User: The target is a GIY-YIG nuclease family protein from Bacteroidota: MEHYYVYIIQSEVDGSFYKGFTTDYLKRLAAHNAGLFTYTSRKIPWKLVYVEELPSTKEALQKEWM

The starting antibody Fv, numbered sequentially along its heavy (HC) and light (LC) chains: VH: EVKLVESGGGLVKPGGSLKLSCAASGFDFDEYRMSWVRQTADKRLEWVASIIFDPLIYYSGSVKGRFTISRDIARNILYLQMSSLRSEDTAMYYCARITGGIIAEHYWGQGTLVTVSA VL: DVVVTQTPLSLPVSLGDQASISCRSSQSVDLSNINNTFEWYLQKPGQSPKLLIYKASNRASGVPDRFSGSGSGTDFTLKISRVEAEDLGVYYCFQHNLTRFTFGGGTKLEIK

Folding the sequences together gives this model.
Amino acid sequence: MEHYYVYIIQSEVDGSFYKGFTTDYLKRLAAHNAGLFTYTSRKIPWKLVYVEELPSTKEALQKEWM
Amino acid sequence: EVKLVESGGGLVKPGGSLKLSCAASGFDFDEYRMSWVRQTADKRLEWVASIIFDPLIYYSGSVKGRFTISRDIARNILYLQMSSLRSEDTAMYYCARITGGIIAEHYWGQGTLVTVSA
Amino acid sequence: DVVVTQTPLSLPVSLGDQASISCRSSQSVDLSNINNTFEWYLQKPGQSPKLLIYKASNRASGVPDRFSGSGSGTDFTLKISRVEAEDLGVYYCFQHNLTRFTFGGGTKLEIK
């Protein structure tokens, strides 16, 4: 069974936050810090500050998290 | 230019309620921790509440259960719903963007005065 | 919870004097962690607090080099090498992490 996570990272440059969804949050954090995403690449490095496993698969990922 | 403008302060009786607003401009509101900090007449500063993303919402012990921080992302407004107000809640309430990091940029509004008195 | 003790509460000075303000935290600060850091603010009458020092020793933009911060662990100091009239007001130390903020009780810097 594939597990989905919400994760929140914080920029060590200006303290701003980014929220994402993934099946592998450590790999996704590494990709952010490798500059693979335009939105987050300007504020590298990023630090993982929150992870929560979602209760179901794609339907939980469609929930708006505010 | 980052700008924070608080409103909604006033005089209220103990046990009453009041909702504060903070209009924010000049930045993407959903990227930053937003906070309420209050200053009492003796000039002491006290943190009240912070919000990043649901469920990352934090309250000081003195207000937990009585106050609710929330936001309207589309309108770029931060709120503080205050209930069961007490005389010790009398203070100037500041909206603030306070972050850490290598380059620390902190922004405060001008404050809105809340007076809780019989 | 974190407790931050700031001394002195009042600091009367003559212009040109050196001033020193101290804070002690009940929890150690790890300055390599942006979610466990220490800062200094100045609030002038009728104004909101303004950041002076972040990460214990880094001056914020526009802050003169007569301000210096130092310290690590639980003990932190702000020094002003030569006090000018524009430096008068209330100084606060400030420890914060992801989940909460803690301010020192403040130090009023005033002319004696």
């Amino acid at each position: 069974m594939e597990h989905y996570y919400v994760y929140i990272i914080q920029s060590e440059v200006d303290g701003s936050f980014y929220k994402g969804f993934t099946t592998d949050y450590l790999k996704r954090l590494a990709a952010h810090n490798a500059g693979l995403f335009t939105y987050t690449s300007r504020k590298i490095p990023w630090k993982l500050v929150y992870v929560e496993e979602l209760p179901s698969t794609k339907e939980a990922l469609q929930k708006e998290w505010m | 230019e980052v700008k924070l403008v608080e409103s909604g302060g006033g005089l209220v009786k103990p046990g009453g309620s009041l909702k504060l607003s903070c209009a924010a401009s000049g930045f993407d509101f959903d990227e930053y921790r937003m906070s309420w900090v209050r200053q009492t007449a003796d000039k002491r500063l006290e943190w009240v509440a912070s919000i990043i993303f649901d469920p990352l919402i934090y309250y000081s012990g003195s207000v937990k259960g009585r106050f609710t921080i929330s936001r309207d992302i589309a309108r770029n407004i931060l709120y503080l719903q205050m209930s069961s107000l007490r005389s010790e809640d009398t203070a100037m309430y500041y909206c603030a963007r306070i972050t850490g990091g290598i380059i620390a940029e902190h922004y405060w509004g001008q404050g809105t005065l809340v007076t809780v008195s019989a | 919870d974190v407790v931050v003790t700031q001394t002195p509460l009042s600091l009367p000075v003559s212009l040109g004097d050196q001033a020193s303000i101290s804070c002690r935290s009940s929890q150690s600060v790890d300055l390599s962690n942006i979610n466990n850091t220490f800062e200094w603010y100045l609030q002038k009458p009728g104004q909101s607090p303004k950041l002076l020092i972040y990460k214990a020793s880094n001056r914020a933009s526009g802050v003169p080099d007569r301000f210096s911060g130092s310290g690590s662990g639980t003990d932190f100091t702000l020094k002003i090498s030569r006090v000018e009239a524009e430096d008068l007001g209330v100084y606060y130390c400030f420890q914060h992490n992801l989940t909460r903020f803690t301010f020192g009780g403040g130090t009023k810097l005033e002319i004696k």

Model: All structures and binding outcomes here come from computation, not from experiments.

User: What does HC G101A do?

Model: Predicted affinity is about the same. In CDR-H3, glycine only grazes target E12, V13 and G15, while alanine rests against D14. The methyl group seems to fit without adding much, and the starting sequence remains the working design.

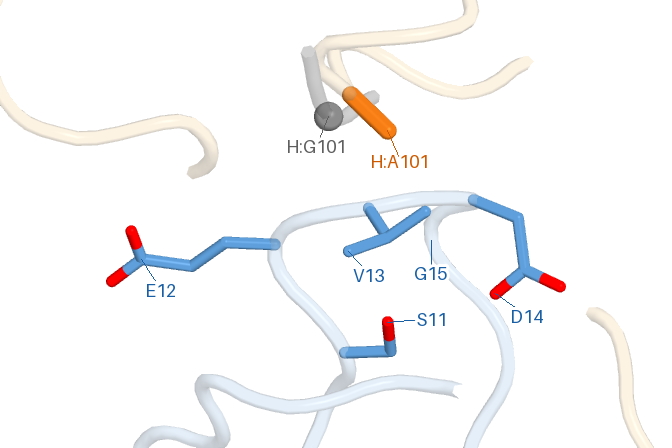
HC G101A near target E12 to G15, with the old side chain gray, the new one orange and target residues blue. Dashes in these pictures mark polar contacts in a single prediction; only those that persist from model to model count as bonds in the text.

User: What about HC F53K?

Model: This design is predicted to bind more tightly and becomes the working design. The CDR-H2 phenylalanine lies against target I8, F17 and K19. Lysine contacts F17, Y18 and K19, and neighboring HC D54 gains a backbone hydrogen bond to K19. A long, flexible side chain may follow this strand better than a rigid ring.

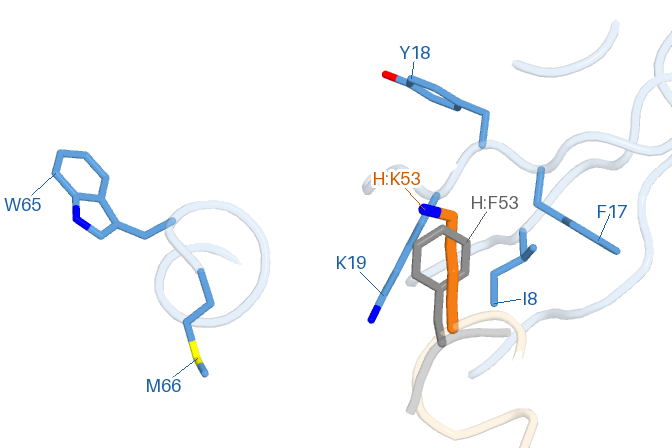
HC F53K with target I8, F17, Y18 and K19.

User: And HC L56F with LC I34F?

Model: It is predicted to bind far worse, with no reliable bound structure. HC L56 sits against target I8 and Y50, and LC I34 against Q10, E12 and K47. Either ring could be too bulky, but the pair cannot show which.

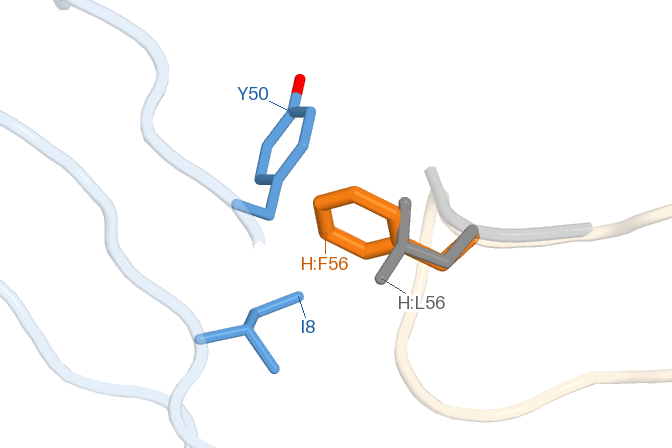
HC L56F laid onto the earlier pose, beside target I8 and Y50.

User: How does HC E31V fare?

Model: Predicted affinity is far lower, and the model cannot place the antibody with confidence. This CDR-H1 glutamate pairs its backbone with target F17, hydrogen-bonds to Y39 and forms a salt bridge with K43. Valine has no polar side-chain atoms, so the site probably needs a hydrogen-bond acceptor.

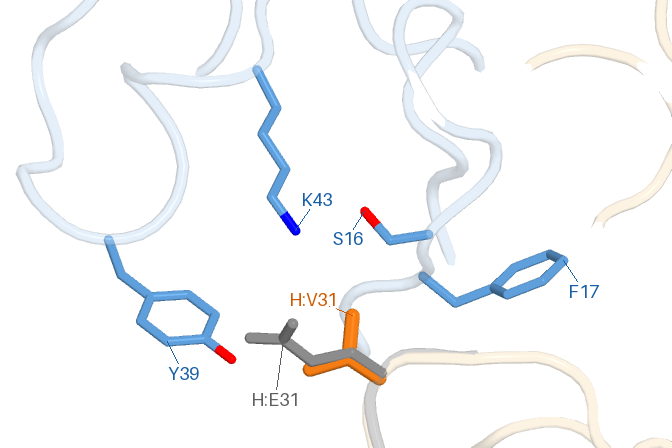
HC E31V laid onto the earlier pose, near target F17, Y39 and K43.

User: Suppose HC G101A is combined with HC I103V?

Model: The design is predicted to bind more weakly. A101 has no lasting contact, and V103 merely leans on target V13, where isoleucine forms a backbone hydrogen bond. Losing that bond may contribute, though the two changes could also shift the loop together.

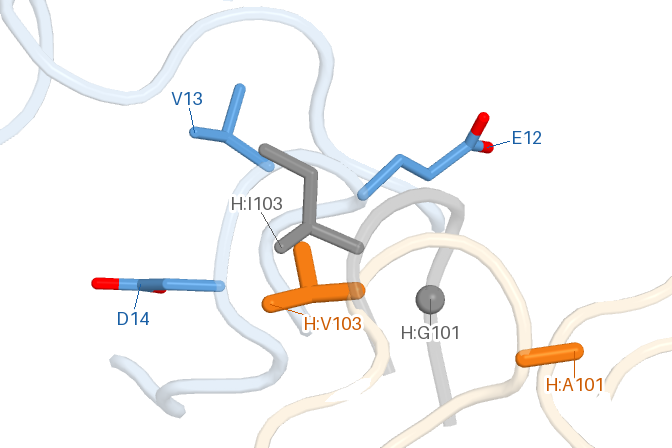
HC G101A and I103V near target E12, V13 and D14, with the old binder laid onto the new pose.

User: What happens with HC I52F and HC I102V?

Model: It is predicted to bind much more weakly, and no dependable complex emerges. I52 packs against target F17, while the backbone of I102 bonds to those of E12 and V13. A ring might crowd F17, or valine might alter CDR-H3; neither is tested alone.

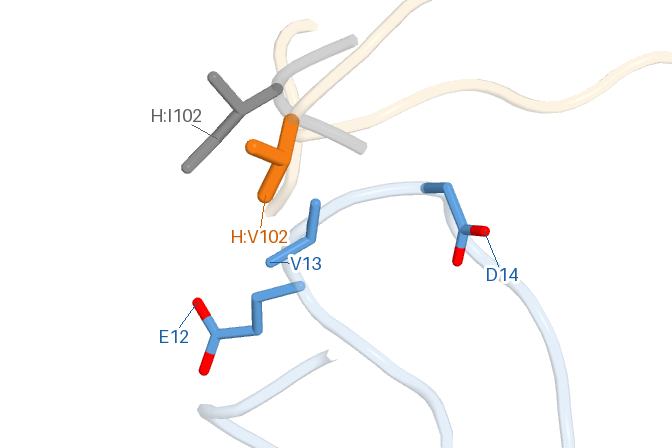
HC I102V laid onto the earlier pose, beside target E12, V13 and D14.

User: And HC D54G with LC L98F?

Model: Predicted affinity is essentially unchanged, so neither is kept. Glycine loses the backbone hydrogen bond to target K19, but HC K53 picks one up and also reaches I8. In CDR-L3, phenylalanine keeps leucine's contact with target F17 and adds V49. Gains and losses may cancel.

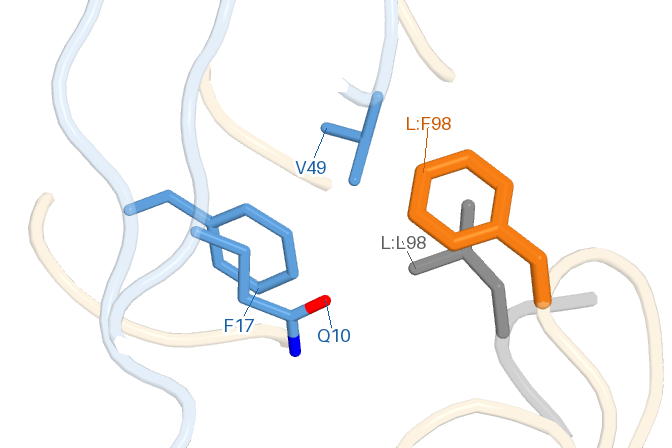
LC L98F with target Q10, F17 and V49.

User: What do HC K53F and HC G100A do together?

Model: This design is predicted to bind worse. Phenylalanine trades target Y18 for I8, and A100 forms a backbone hydrogen bond with G15, which glycine only brushes. Elsewhere, HC E31 loses its salt bridge to target K43, while HC Y32 and D54 lose hydrogen bonds to target D14 and K19. That fits the earlier preference for lysine, though alanine may contribute.

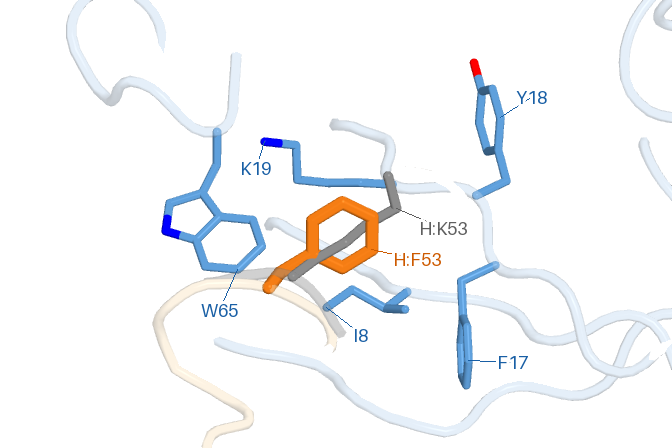
HC K53F with target I8, F17, Y18 and K19.

User: How about HC Y32P with HC I102R?

Model: Predicted affinity is much lower, without a trustworthy pose. Y32 hydrogen-bonds to target D14 and lies against S16, and I102 pairs its backbone with E12 and V13. Proline removes the hydroxyl and constrains CDR-H1, a plausible cause, but arginine's share is unresolved here.

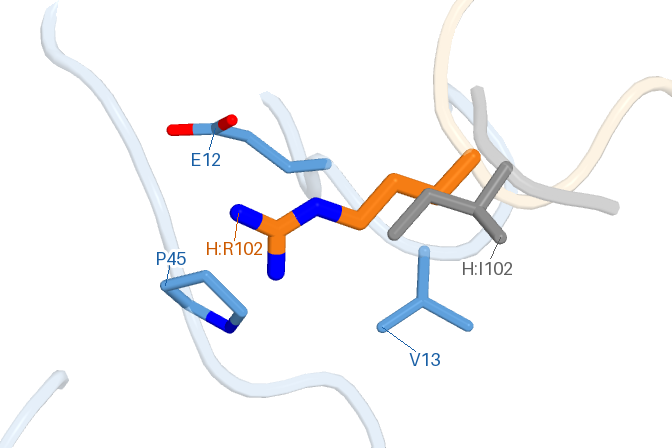
HC I102R laid onto the earlier pose, near target E12, V13 and P45.

User: What does HC K53I do?

Model: It is predicted to bind more weakly. Like phenylalanine, isoleucine touches target I8, F17 and K19 but misses Y18. HC I102 also loses its backbone bond to target E12. Lysine's reach or polar tip apparently offers something these hydrophobic side chains lack.

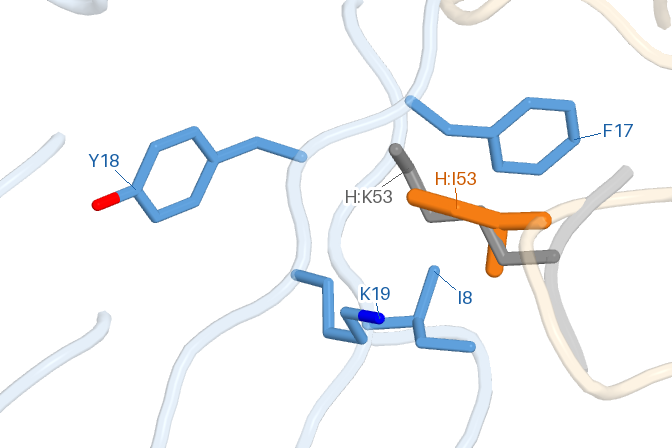
HC K53I with target I8, F17, Y18 and K19.

User: And HC D28I with HC I103Y?

Model: Predicted affinity is lower. Position 28 makes no stable target contact with either residue. Y103 replaces isoleucine's backbone pairing with target V13 by hydrogen bonds to the E12 and V13 backbone, and packs against both and G15. These richer contacts do not explain the decline.

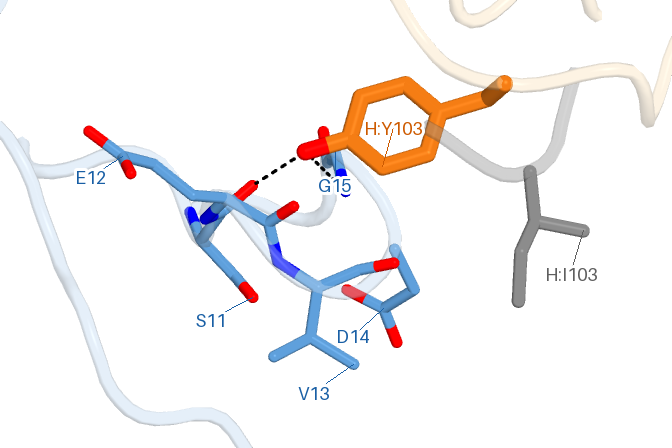
HC I103Y near target E12, V13 and G15, with the old binder laid onto the new pose.

User: What about HC L56I with LC N35G?

Model: The pair is predicted to bind far worse, leaving the binding mode uncertain. Isoleucine branches closer to the backbone than leucine and may fit target I8 and Y50 poorly. Glycine removes the CDR-L1 amide that hydrogen-bonds to target Q10. Either could be responsible.

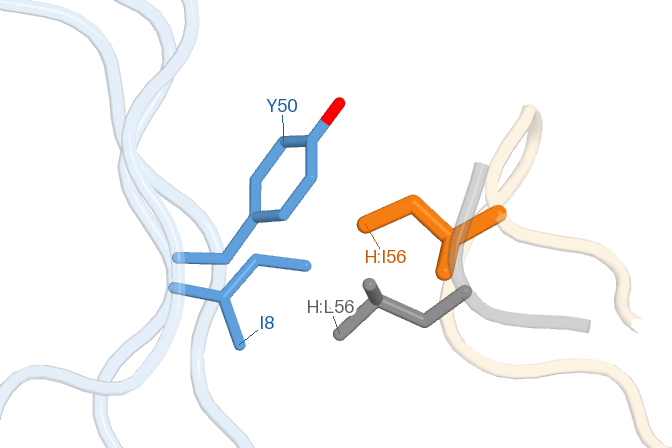
HC L56I with target I8 and Y50.

User: How do HC P55I and HC I102L fare?

Model: This design is predicted to bind much more tightly and is the new working design. Proline touches target Y50, whereas I55 covers both I8 and Y50, and HC K53 now reaches I8 too. L102 keeps the backbone bonds to target E12 and V13. HC D54 loses its bond to target K19, and LC I34 its contact with E12. Fuller hydrophobic packing is a likely reason for the gain, although neither change is isolated.

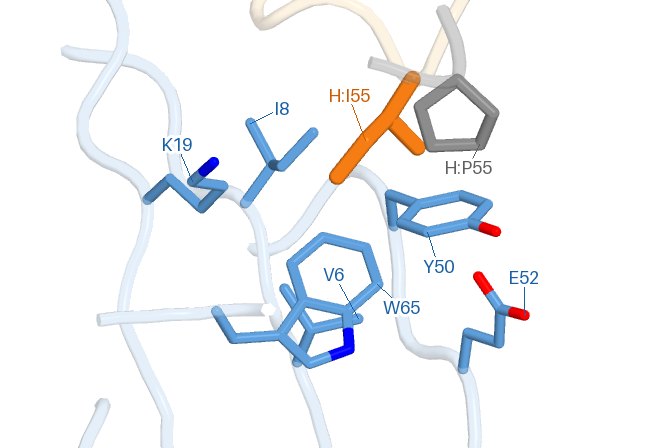
HC P55I with target V6, I8, K19 and Y50.

User: What does HC G100A do alone?

Model: It is predicted to bind about as well, and glycine stays. Both residues pair their backbone with target G15, though HC T99 loses its packing there. This tolerance suggests that phenylalanine drove the earlier K53F and G100A result, albeit in a different background.

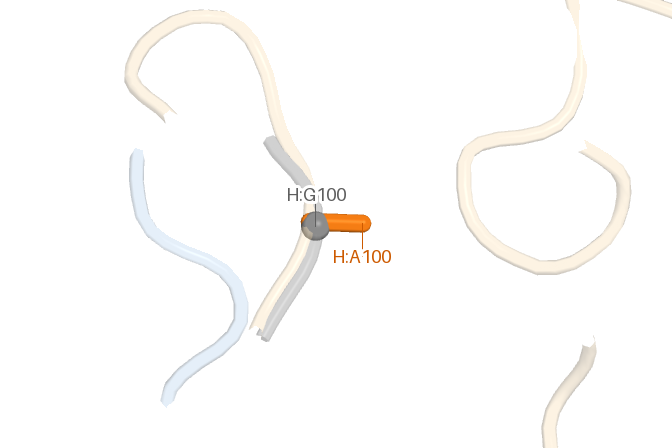
A close-up of HC G100A, with no target residue near enough to be drawn.

User: And HC I103V alone?

Model: Predicted affinity hardly moves, so the working design stands. Isoleucine's backbone bond to target V13 gives way to a glancing touch. The bond seems dispensable here, which makes it a doubtful explanation for the earlier G101A and I103V outcome.

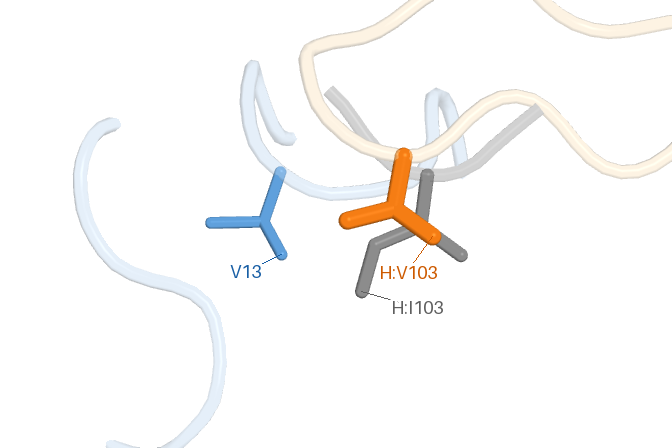
HC I103V beside target V13.

User: What happens with HC I52T and HC L102T?

Model: The design is predicted to bind far more weakly and has no convincing pose. Threonine offers target F17 less hydrophobic surface than I52 does, and T102 might disturb the backbone pairing with E12 and V13. The same positions gave this outcome with I52F and I102V, and their effects remain entangled.

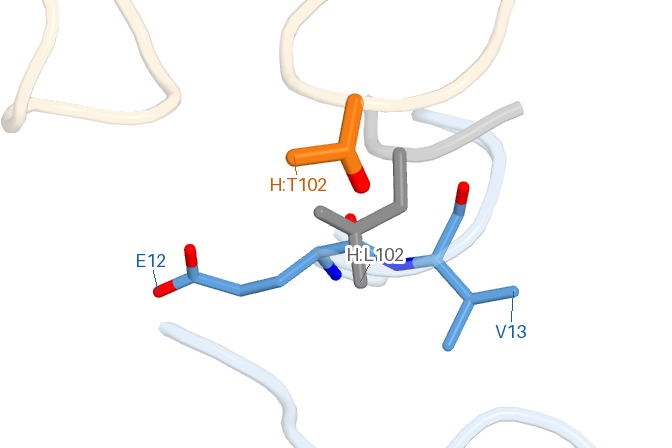
HC L102T laid onto the earlier pose, beside target E12 and V13.

User: How about HC E31D with HC L102R?

Model: Predicted affinity is higher, and this becomes the working design. The shorter aspartate keeps the bonds to target F17 and Y39 and now packs against Y39, but gives up the K43 salt bridge, which therefore appears optional. R102 retains the backbone bonds to target E12 and V13. Its charge may suit that acidic loop, though no salt bridge appears and credit cannot be divided. Its tolerance here points to Y32P as the likelier problem in the earlier pair.

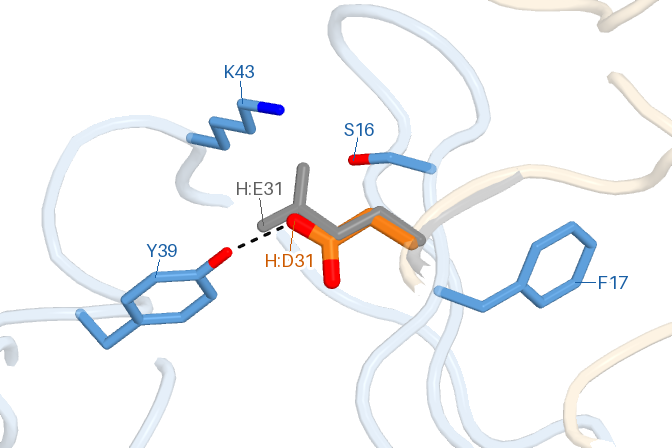
HC E31D with target F17, Y39 and K43.

User: And HC T99E with LC I34L?

Model: It is predicted to bind worse, so both are dropped. E99 still lies against target G15 but loses threonine's hydrogen bond to the D14 backbone, and brings negative charge toward an acidic loop. LC L34 keeps target Q10 and K47 and adds E12. Glutamate is the likelier cause, though that is an inference.

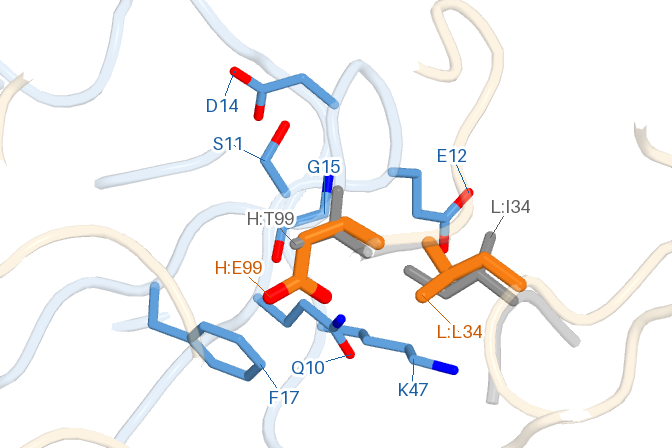
LC I34L and HC T99E with target Q10, E12, D14, G15 and K47.

User: Which design is best overall?

Model: The one carrying HC E31D, F53K, P55I and I102R, with LC unchanged. It is predicted to bind far better than the start, with a confidently modelled interface.

Its sequence is: VH: EVKLVESGGGLVKPGGSLKLSCAASGFDFDDYRMSWVRQTADKRLEWVASIIKDILIYYSGSVKGRFTISRDIARNILYLQMSSLRSEDTAMYYCARITGGRIAEHYWGQGTLVTVSA VL: DVVVTQTPLSLPVSLGDQASISCRSSQSVDLSNINNTFEWYLQKPGQSPKLLIYKASNRASGVPDRFSGSGSGTDFTLKISRVEAEDLGVYYCFQHNLTRFTFGGGTKLEIK

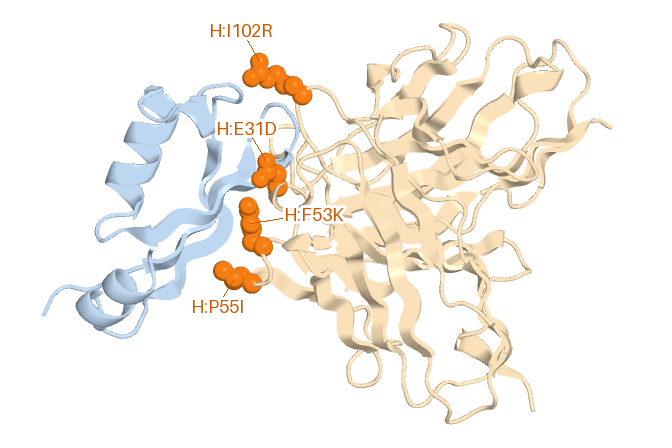
The final complex, with the target pale blue, the binder pale orange and side chains that differ from the start as orange spheres.

User: What does this target want from a binder?

Model: The predictions favor aliphatic side chains over the target's strands: HC I55 and L56 on I8 and Y50, and HC I52 on F17. LC 98 also meets F17 and seems to accept leucine or phenylalanine. At HC 53, along target F17 to K19, lysine is favored over phenylalanine or isoleucine.

They also favor keeping the polar contacts: an acidic HC 31 for target Y39, HC Y32 for D14 and K43, HC T99 for the D14 backbone, and LC N33 and N35 for K47 and Q10. CDR-H3 holds target E12, V13 and G15 through its backbone, with a small residue at HC 100 and isoleucine, leucine or arginine at 102.

The clearest change to avoid is valine at HC 31. Proline at HC 32, glutamate at HC 99, valine or threonine at HC 102, phenylalanine at LC 34, glycine at LC 35 and substitutions at HC 52 or 56 also look risky, although that evidence comes only from paired changes.